# Redesigning a minibinder against putative UspA6 from Desulfatiglans

Target, putative UspA6: MKQIKRILVAVDLSSYAAPTLDYAALIAAGMKAGLTVVHVINQRDIEAVEKVSKLTETFRVETYLEQEKAERRTAIERMLAGTGHGGVETKILLKTGVPFLEILEAVEAEKADLVVMNTKGRSNLSSVIFGSTAEKMFRKCPVPLLSIRGFETI

Starting minibinder: SDEYLFLPWGYWRFLFTWDEDLGDVVVNGINVHPEKSDIKVKHEVKDGKLVVESNDPALAKLLPILFNIFKAKQ

None of these binders was made or tested; their structures and the effects on binding are all computed predictions.

## Step 1: D to N at position 24

Changing the binder's D to N at position 24 gave a predicted gain in binding. This residue lay in the binder's third strand and had no lasting contact with the target in either form. Elsewhere, binder A58 began to pack against target I4. Removing a negative charge may have acted indirectly, but the contacts did not establish how. The variant became the parent, the design on which further changes were made.

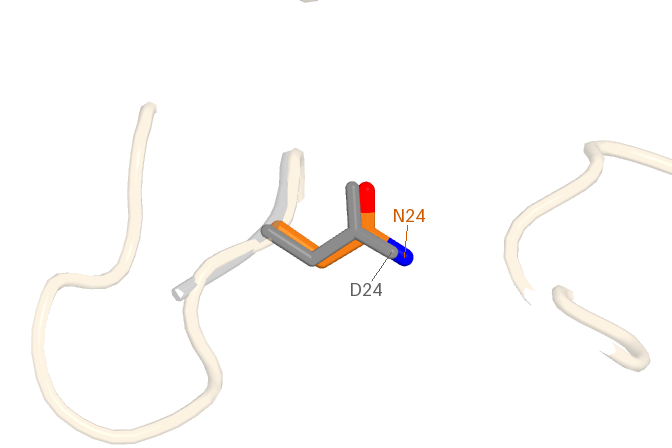
D to N at position 24, with the old side chain in gray and the new one in orange; target residues, blue in the close-ups, are too distant to appear here. Only one of the repeated predictions is pictured each time, with dashes for its possible hydrogen bonds; the text goes by what most predictions agree on, which may be fewer bonds.

## Step 2: P to E at position 57

Replacing P with E at position 57, in the binder's helix, left predicted binding about level with the parent. The glutamate rested against target M1 as the proline had, although neighboring binder D56 lost its contact with that methionine. This spot seemed to tolerate quite different side chains. The parent kept P57.

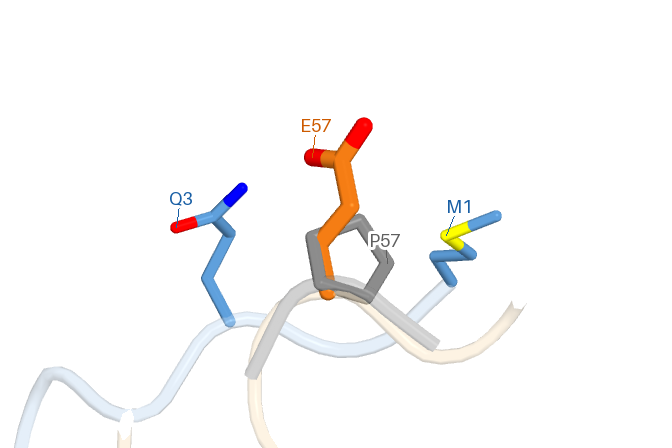
P to E at position 57, shown with target M1 and Q3.

## Step 3: S to K at position 1

S to K at position 1 made no appreciable difference to predicted binding. The serine, at the binder's N-terminal tip, had only grazed target F151, and the lysine found no steady partner. With little to lose and nothing gained, the change was set aside.

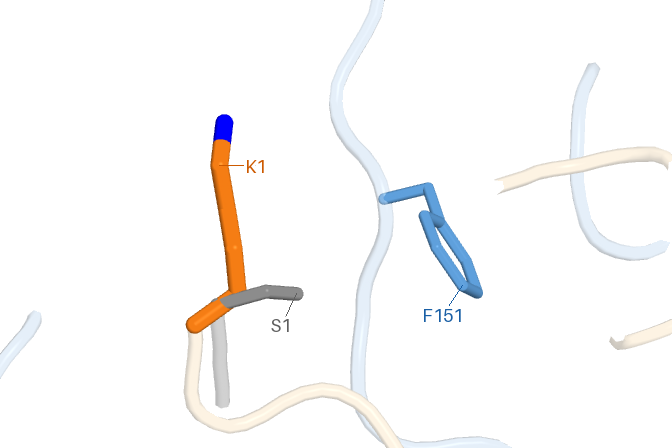
S to K at position 1, shown with target F151.

## Step 4: N to Y at position 55

A large predicted loss followed the change from N to Y at position 55. The asparagine, in a binder loop, had lightly brushed target M1, whereas the tyrosine made no stable target contact. The binder shifted on the target, separating its E3 from target G150 and its D56 from target M1. The bulky ring may have disturbed the loop, and N55 was retained.

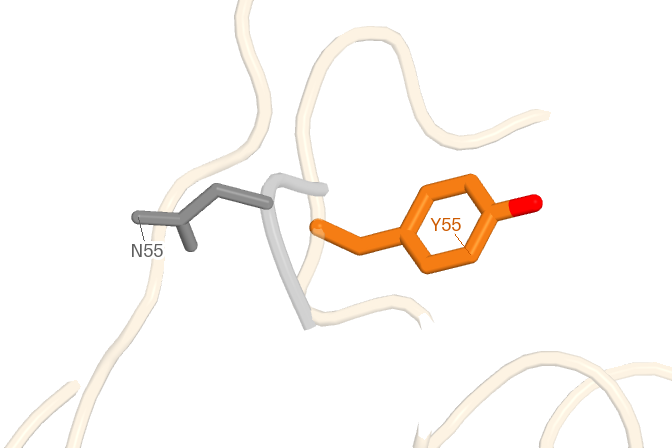
N to Y at position 55, with the old binder laid onto the new pose and no target residue near enough to draw.

## Step 5: L to V at position 7

Shortening L to V at position 7 caused a large predicted loss. This position lay in the binder's first strand, which paired with a target strand, and both side chains packed against target L146. The contacts alone therefore did not explain the result. Valine is shorter and branches closer to the backbone, so it may have filled the space less well. The parent was unchanged.

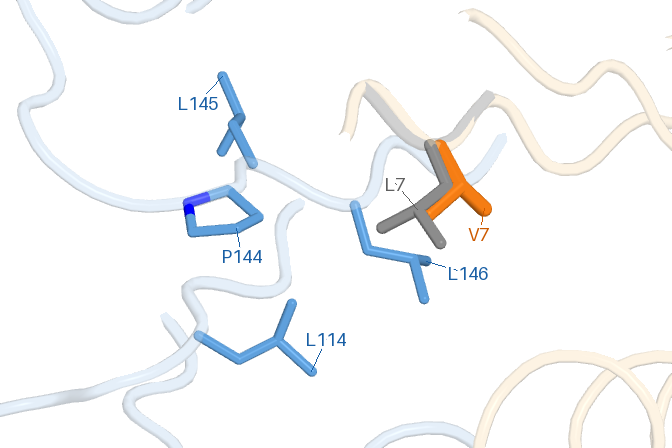
L to V at position 7, shown with target L114, P144, L145 and L146.

## Step 6: F to M at position 6

With F changed to M at position 6, the predicted loss was large. The phenylalanine, also in the first strand, had lain against target F138 while its backbone hydrogen-bonded to that of target S147. Methionine kept neither interaction, and the binder moved, losing its contacts from E3 to target G150, P8 to target L145 and D56 to target M1. The flat aromatic ring may have helped hold the strand in place, and the parent kept it.

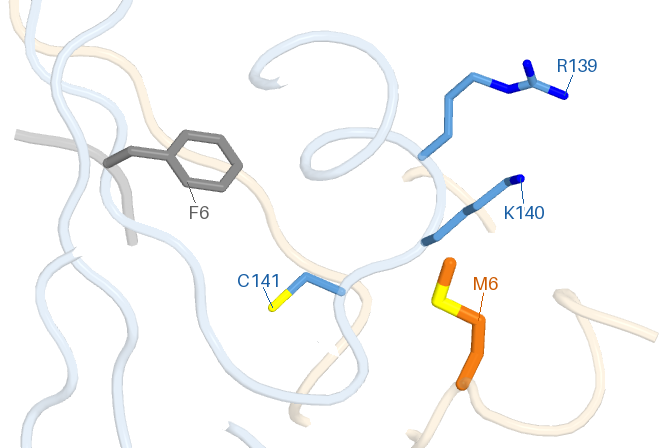
F to M at position 6, with the old binder laid onto the new pose and target R139, K140 and C141 drawn.

## Step 7: W to L at position 9

Exchanging W for L at position 9 also brought a large predicted loss. The tryptophan in the binder's first strand had covered target I4 and P144; leucine kept P144 but touched M1 instead of I4.

Nearby contacts rearranged. Binder P8 traded target L145 for F138, binder A58 traded target I4 for M1, and binder D56 gained a hydrogen bond to the backbone of target M1 as binder P57 lost hold of that residue. The new contacts apparently could not replace a broad ring spanning I4 and P144, so W9 stayed.

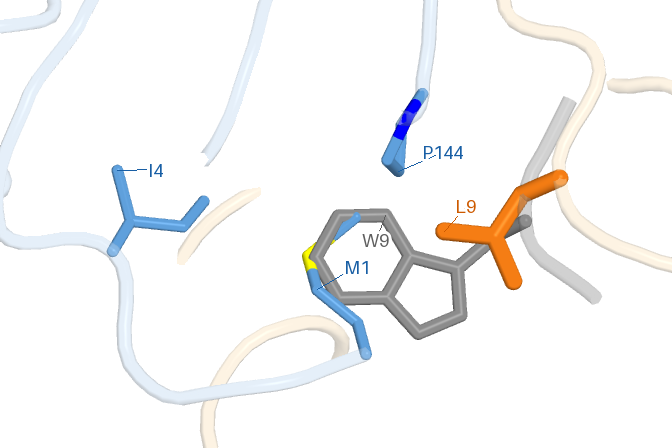
W to L at position 9, shown with target M1, I4 and P144.

## Step 8: L to F at position 7

Enlarging L to F at position 7 produced a large loss in predicted binding. The ring retained the contact with target L146 and also reached target L114, but binder A58 came away from target I4. Together with the valine result, this suggested a site sensitive to shape, where extra bulk could touch more of the target yet fit less well. The change was discarded.

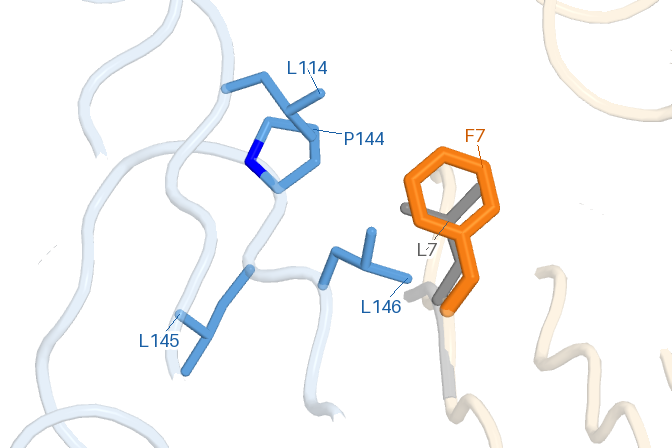
L to F at position 7, shown with target L114, P144, L145 and L146.

## Step 9: K to V at position 61

K to V at position 61 registered as a predicted loss. Both residues packed from the binder's helix onto M31 in a target helix, and the variant even added a contact between binder F70 and target F151. The contacts offered no clear cause, though valine has less reach than lysine, lacks its charge and is less suited to helices. K61 remained.

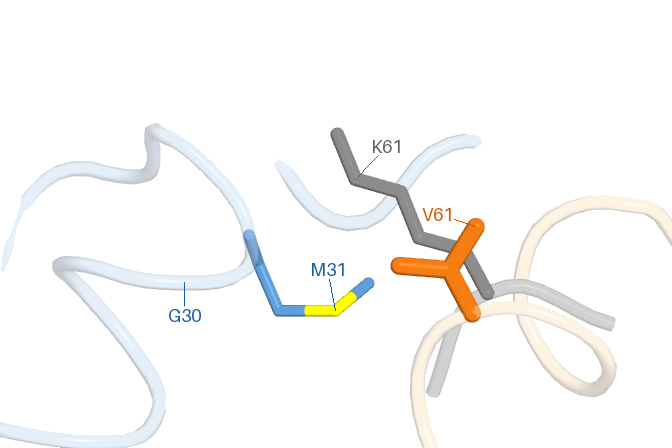
K to V at position 61, shown with target G30 and M31.

## Step 10: K to Q at position 61

Changing K to Q at position 61 led to a large predicted loss. Glutamine still touched target M31, while binder E3, far along the chain, lost its contact with target G150. Since glutamine suits helices well, helix preference could not account for both results at this position. Lysine's length or positive charge may have mattered, although no salt bridge was seen. The parent again kept K61.

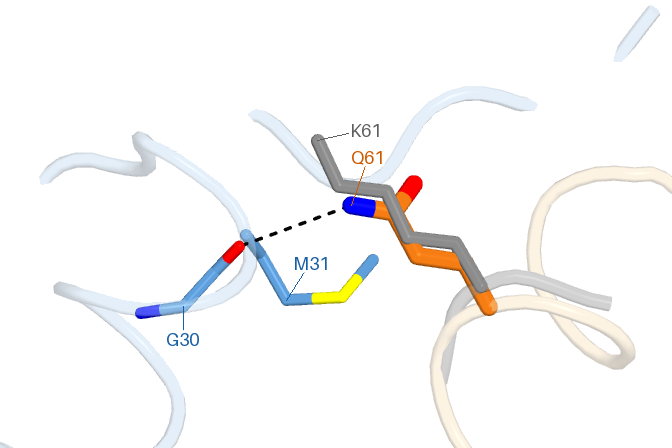
K to Q at position 61, shown with target G30 and M31.

## Step 11: F to Q at position 6

The change from F to Q at position 6 carried a large predicted loss. The variant could not be placed on the target with confidence, so its contacts were unknown. A polar amide would plausibly be a poor substitute for the ring that had met target F138 beside the backbone pairing with target S147. The change was dropped.

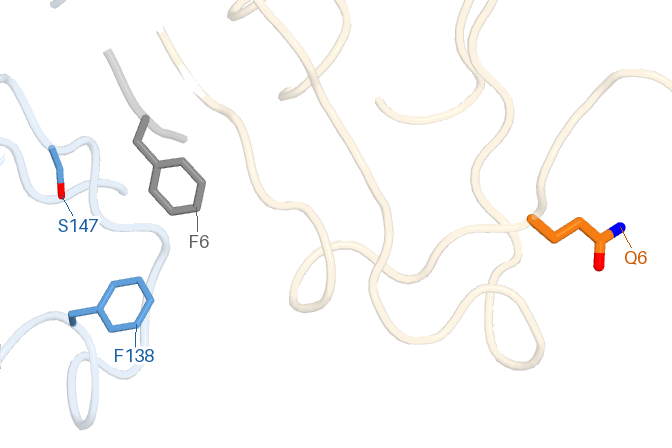
F to Q at position 6, with the variant laid onto the parent's pose and target F138 and S147 drawn.

## Step 12: L to V at position 62

For L to V at position 62, the prediction was a large loss. The leucine had packed from the binder's helix against target M31, and with valine no reliable binding arrangement emerged. The shorter side chain may have left a gap or unsettled the helix. L62 was kept.

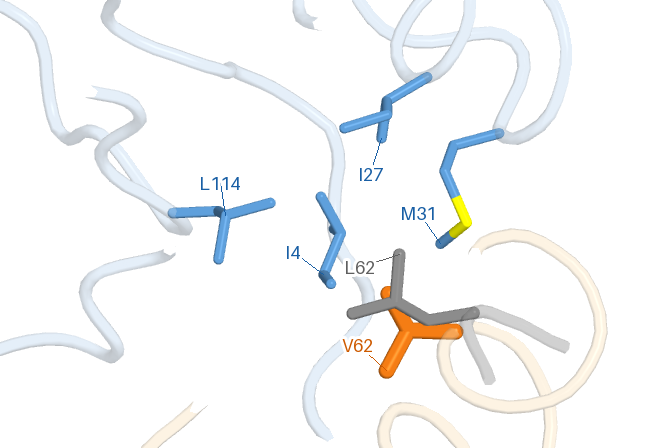
L to V at position 62, shown with target I4, I27, M31 and L114.

## Step 13: F to L at position 6

F to L at position 6 resulted in a large predicted loss, and the model gave no trustworthy placement for the binder. Leucine, like methionine, preserved hydrophobic character, so that property alone seemed insufficient beside target F138. All three replacements had removed the aromatic ring, pointing to its size and flat shape as the likely requirement. F6 stayed in the parent.

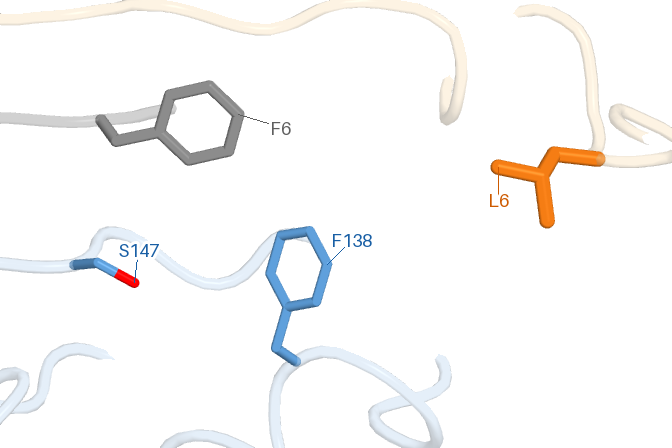
F to L at position 6, with the variant laid onto the parent's pose and target F138 and S147 drawn.

## Step 14: L to Y at position 62

Swapping L for Y at position 62 incurred a large predicted loss. As with valine, the binder's position on the target became too uncertain to read contacts from. With both a smaller and a larger, more polar residue disfavored, the space beside target M31 appeared to suit a medium-sized aliphatic side chain. The leucine was retained.

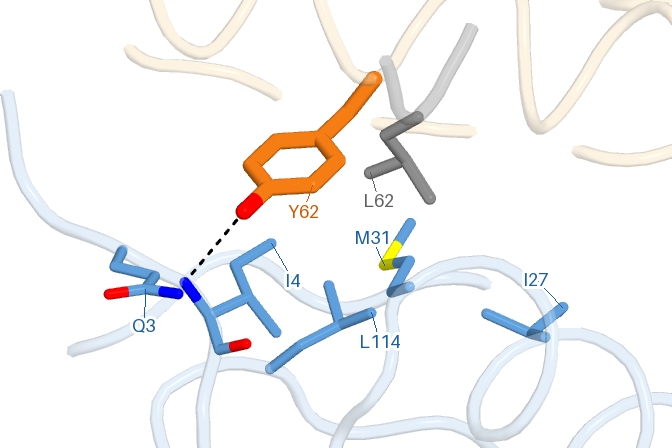
L to Y at position 62, shown with target Q3, I4, I27, M31 and L114.

## Step 15: P to I at position 8

Changing P to I at position 8 yielded a predicted gain. The proline, in the binder's first strand, had packed against target L145. Isoleucine kept that contact, added packing against target F138, and formed a backbone hydrogen bond with L145.

Proline has no backbone NH to donate, whereas isoleucine has one and also favors strands. The gain probably came from extending the pairing between binder and target strands while covering more hydrophobic surface. This variant, carrying both N24 and I8, became the parent.

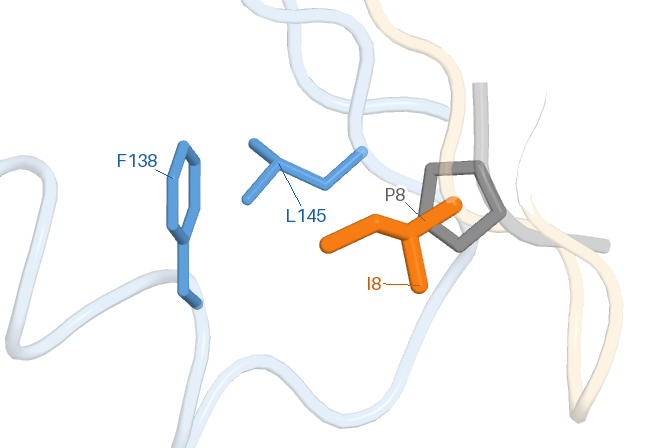
P to I at position 8, shown with target F138 and L145.

## Step 16: L to M at position 7

Predicted binding held roughly steady when L was changed to M at position 7. Methionine packed against target L146 as leucine had, though binder I8 lost its packing on target L145. Flexible and close to leucine in volume, methionine could probably adapt where the smaller valine and bulkier phenylalanine could not. It offered no clear advantage, so the parent kept L7.

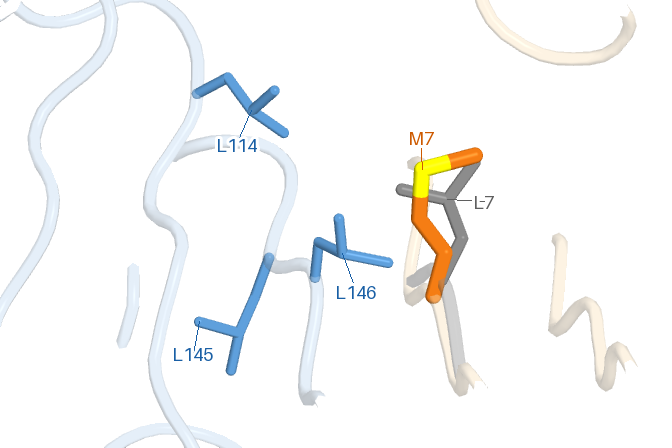
L to M at position 7, shown with target L114, L145 and L146.

## Step 17: L to F at position 66

L to F at position 66 came out as a predicted loss. From the binder's helix, the ring kept leucine's contacts with target I27 and L146 and added target L114. Binder L5 gained target L146 and binder L62 gained target I4, but binder W9 lost I4. As at position 7, reaching L114 with a ring did not pay, perhaps because the bulk displaced useful packing nearby. The change was not kept.

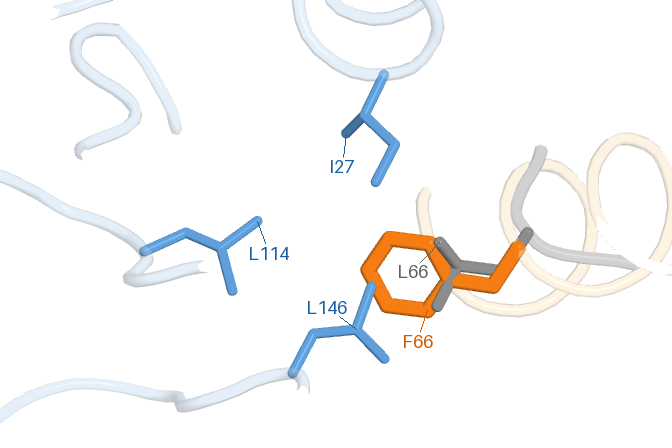
L to F at position 66, shown with target I27, L114 and L146.

## The resulting design

The best design was the parent from step 15, combining D to N at position 24 with P to I at position 8. It showed a large predicted gain over the starting binder, and its interface was modelled with confidence.

Final minibinder: SDEYLFLIWGYWRFLFTWDEDLGNVVVNGINVHPEKSDIKVKHEVKDGKLVVESNDPALAKLLPILFNIFKAKQ

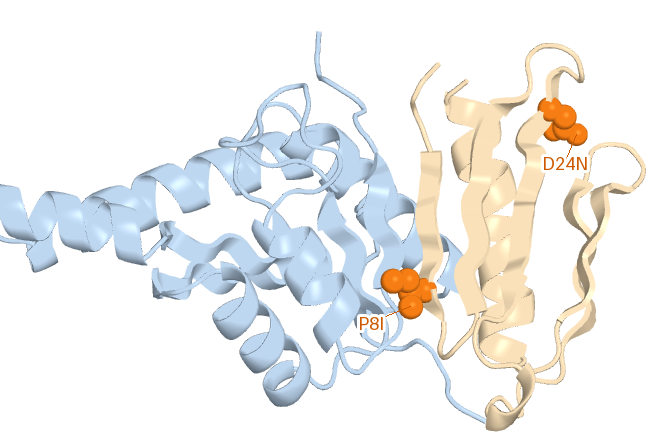
The final complex, with the target in pale blue, the binder in pale orange and the side chains that differ from the start as orange spheres.

## What the predictions favored for this target

The predictions favored a binder strand paired along target L145 to R149, with backbone hydrogen bonds from binder Y4 to target R149, F6 to S147 and I8 to L145. Along that strand, they preferred an aromatic ring at position 6, leucine or methionine at 7 against target L146, isoleucine over proline at 8, and the broad tryptophan at 9 across target I4 and P144.

The binder's helix supplied the other main surface. Lysine at 61 and leucine at 62 were favored against target M31, as was leucine at 66 against target I27 and L146. Binder L5, I65 and I69 covered more of the target helix running through Y23 to M31, and salt bridges joined binder D2 to target R149 and binder K73 to target D22, though these positions were never varied.

Away from this core, asparagine was preferred to aspartate at 24, and positions 1 and 57 tolerated the changes tried. The predictions argued against removing the rings at 6 and 9, adding rings at 7, 55, 62 or 66, shortening 7 or 62 to valine, and replacing K61 with valine or glutamine. Overall, they rewarded fuller strand pairing and well-matched side-chain shapes more than added bulk.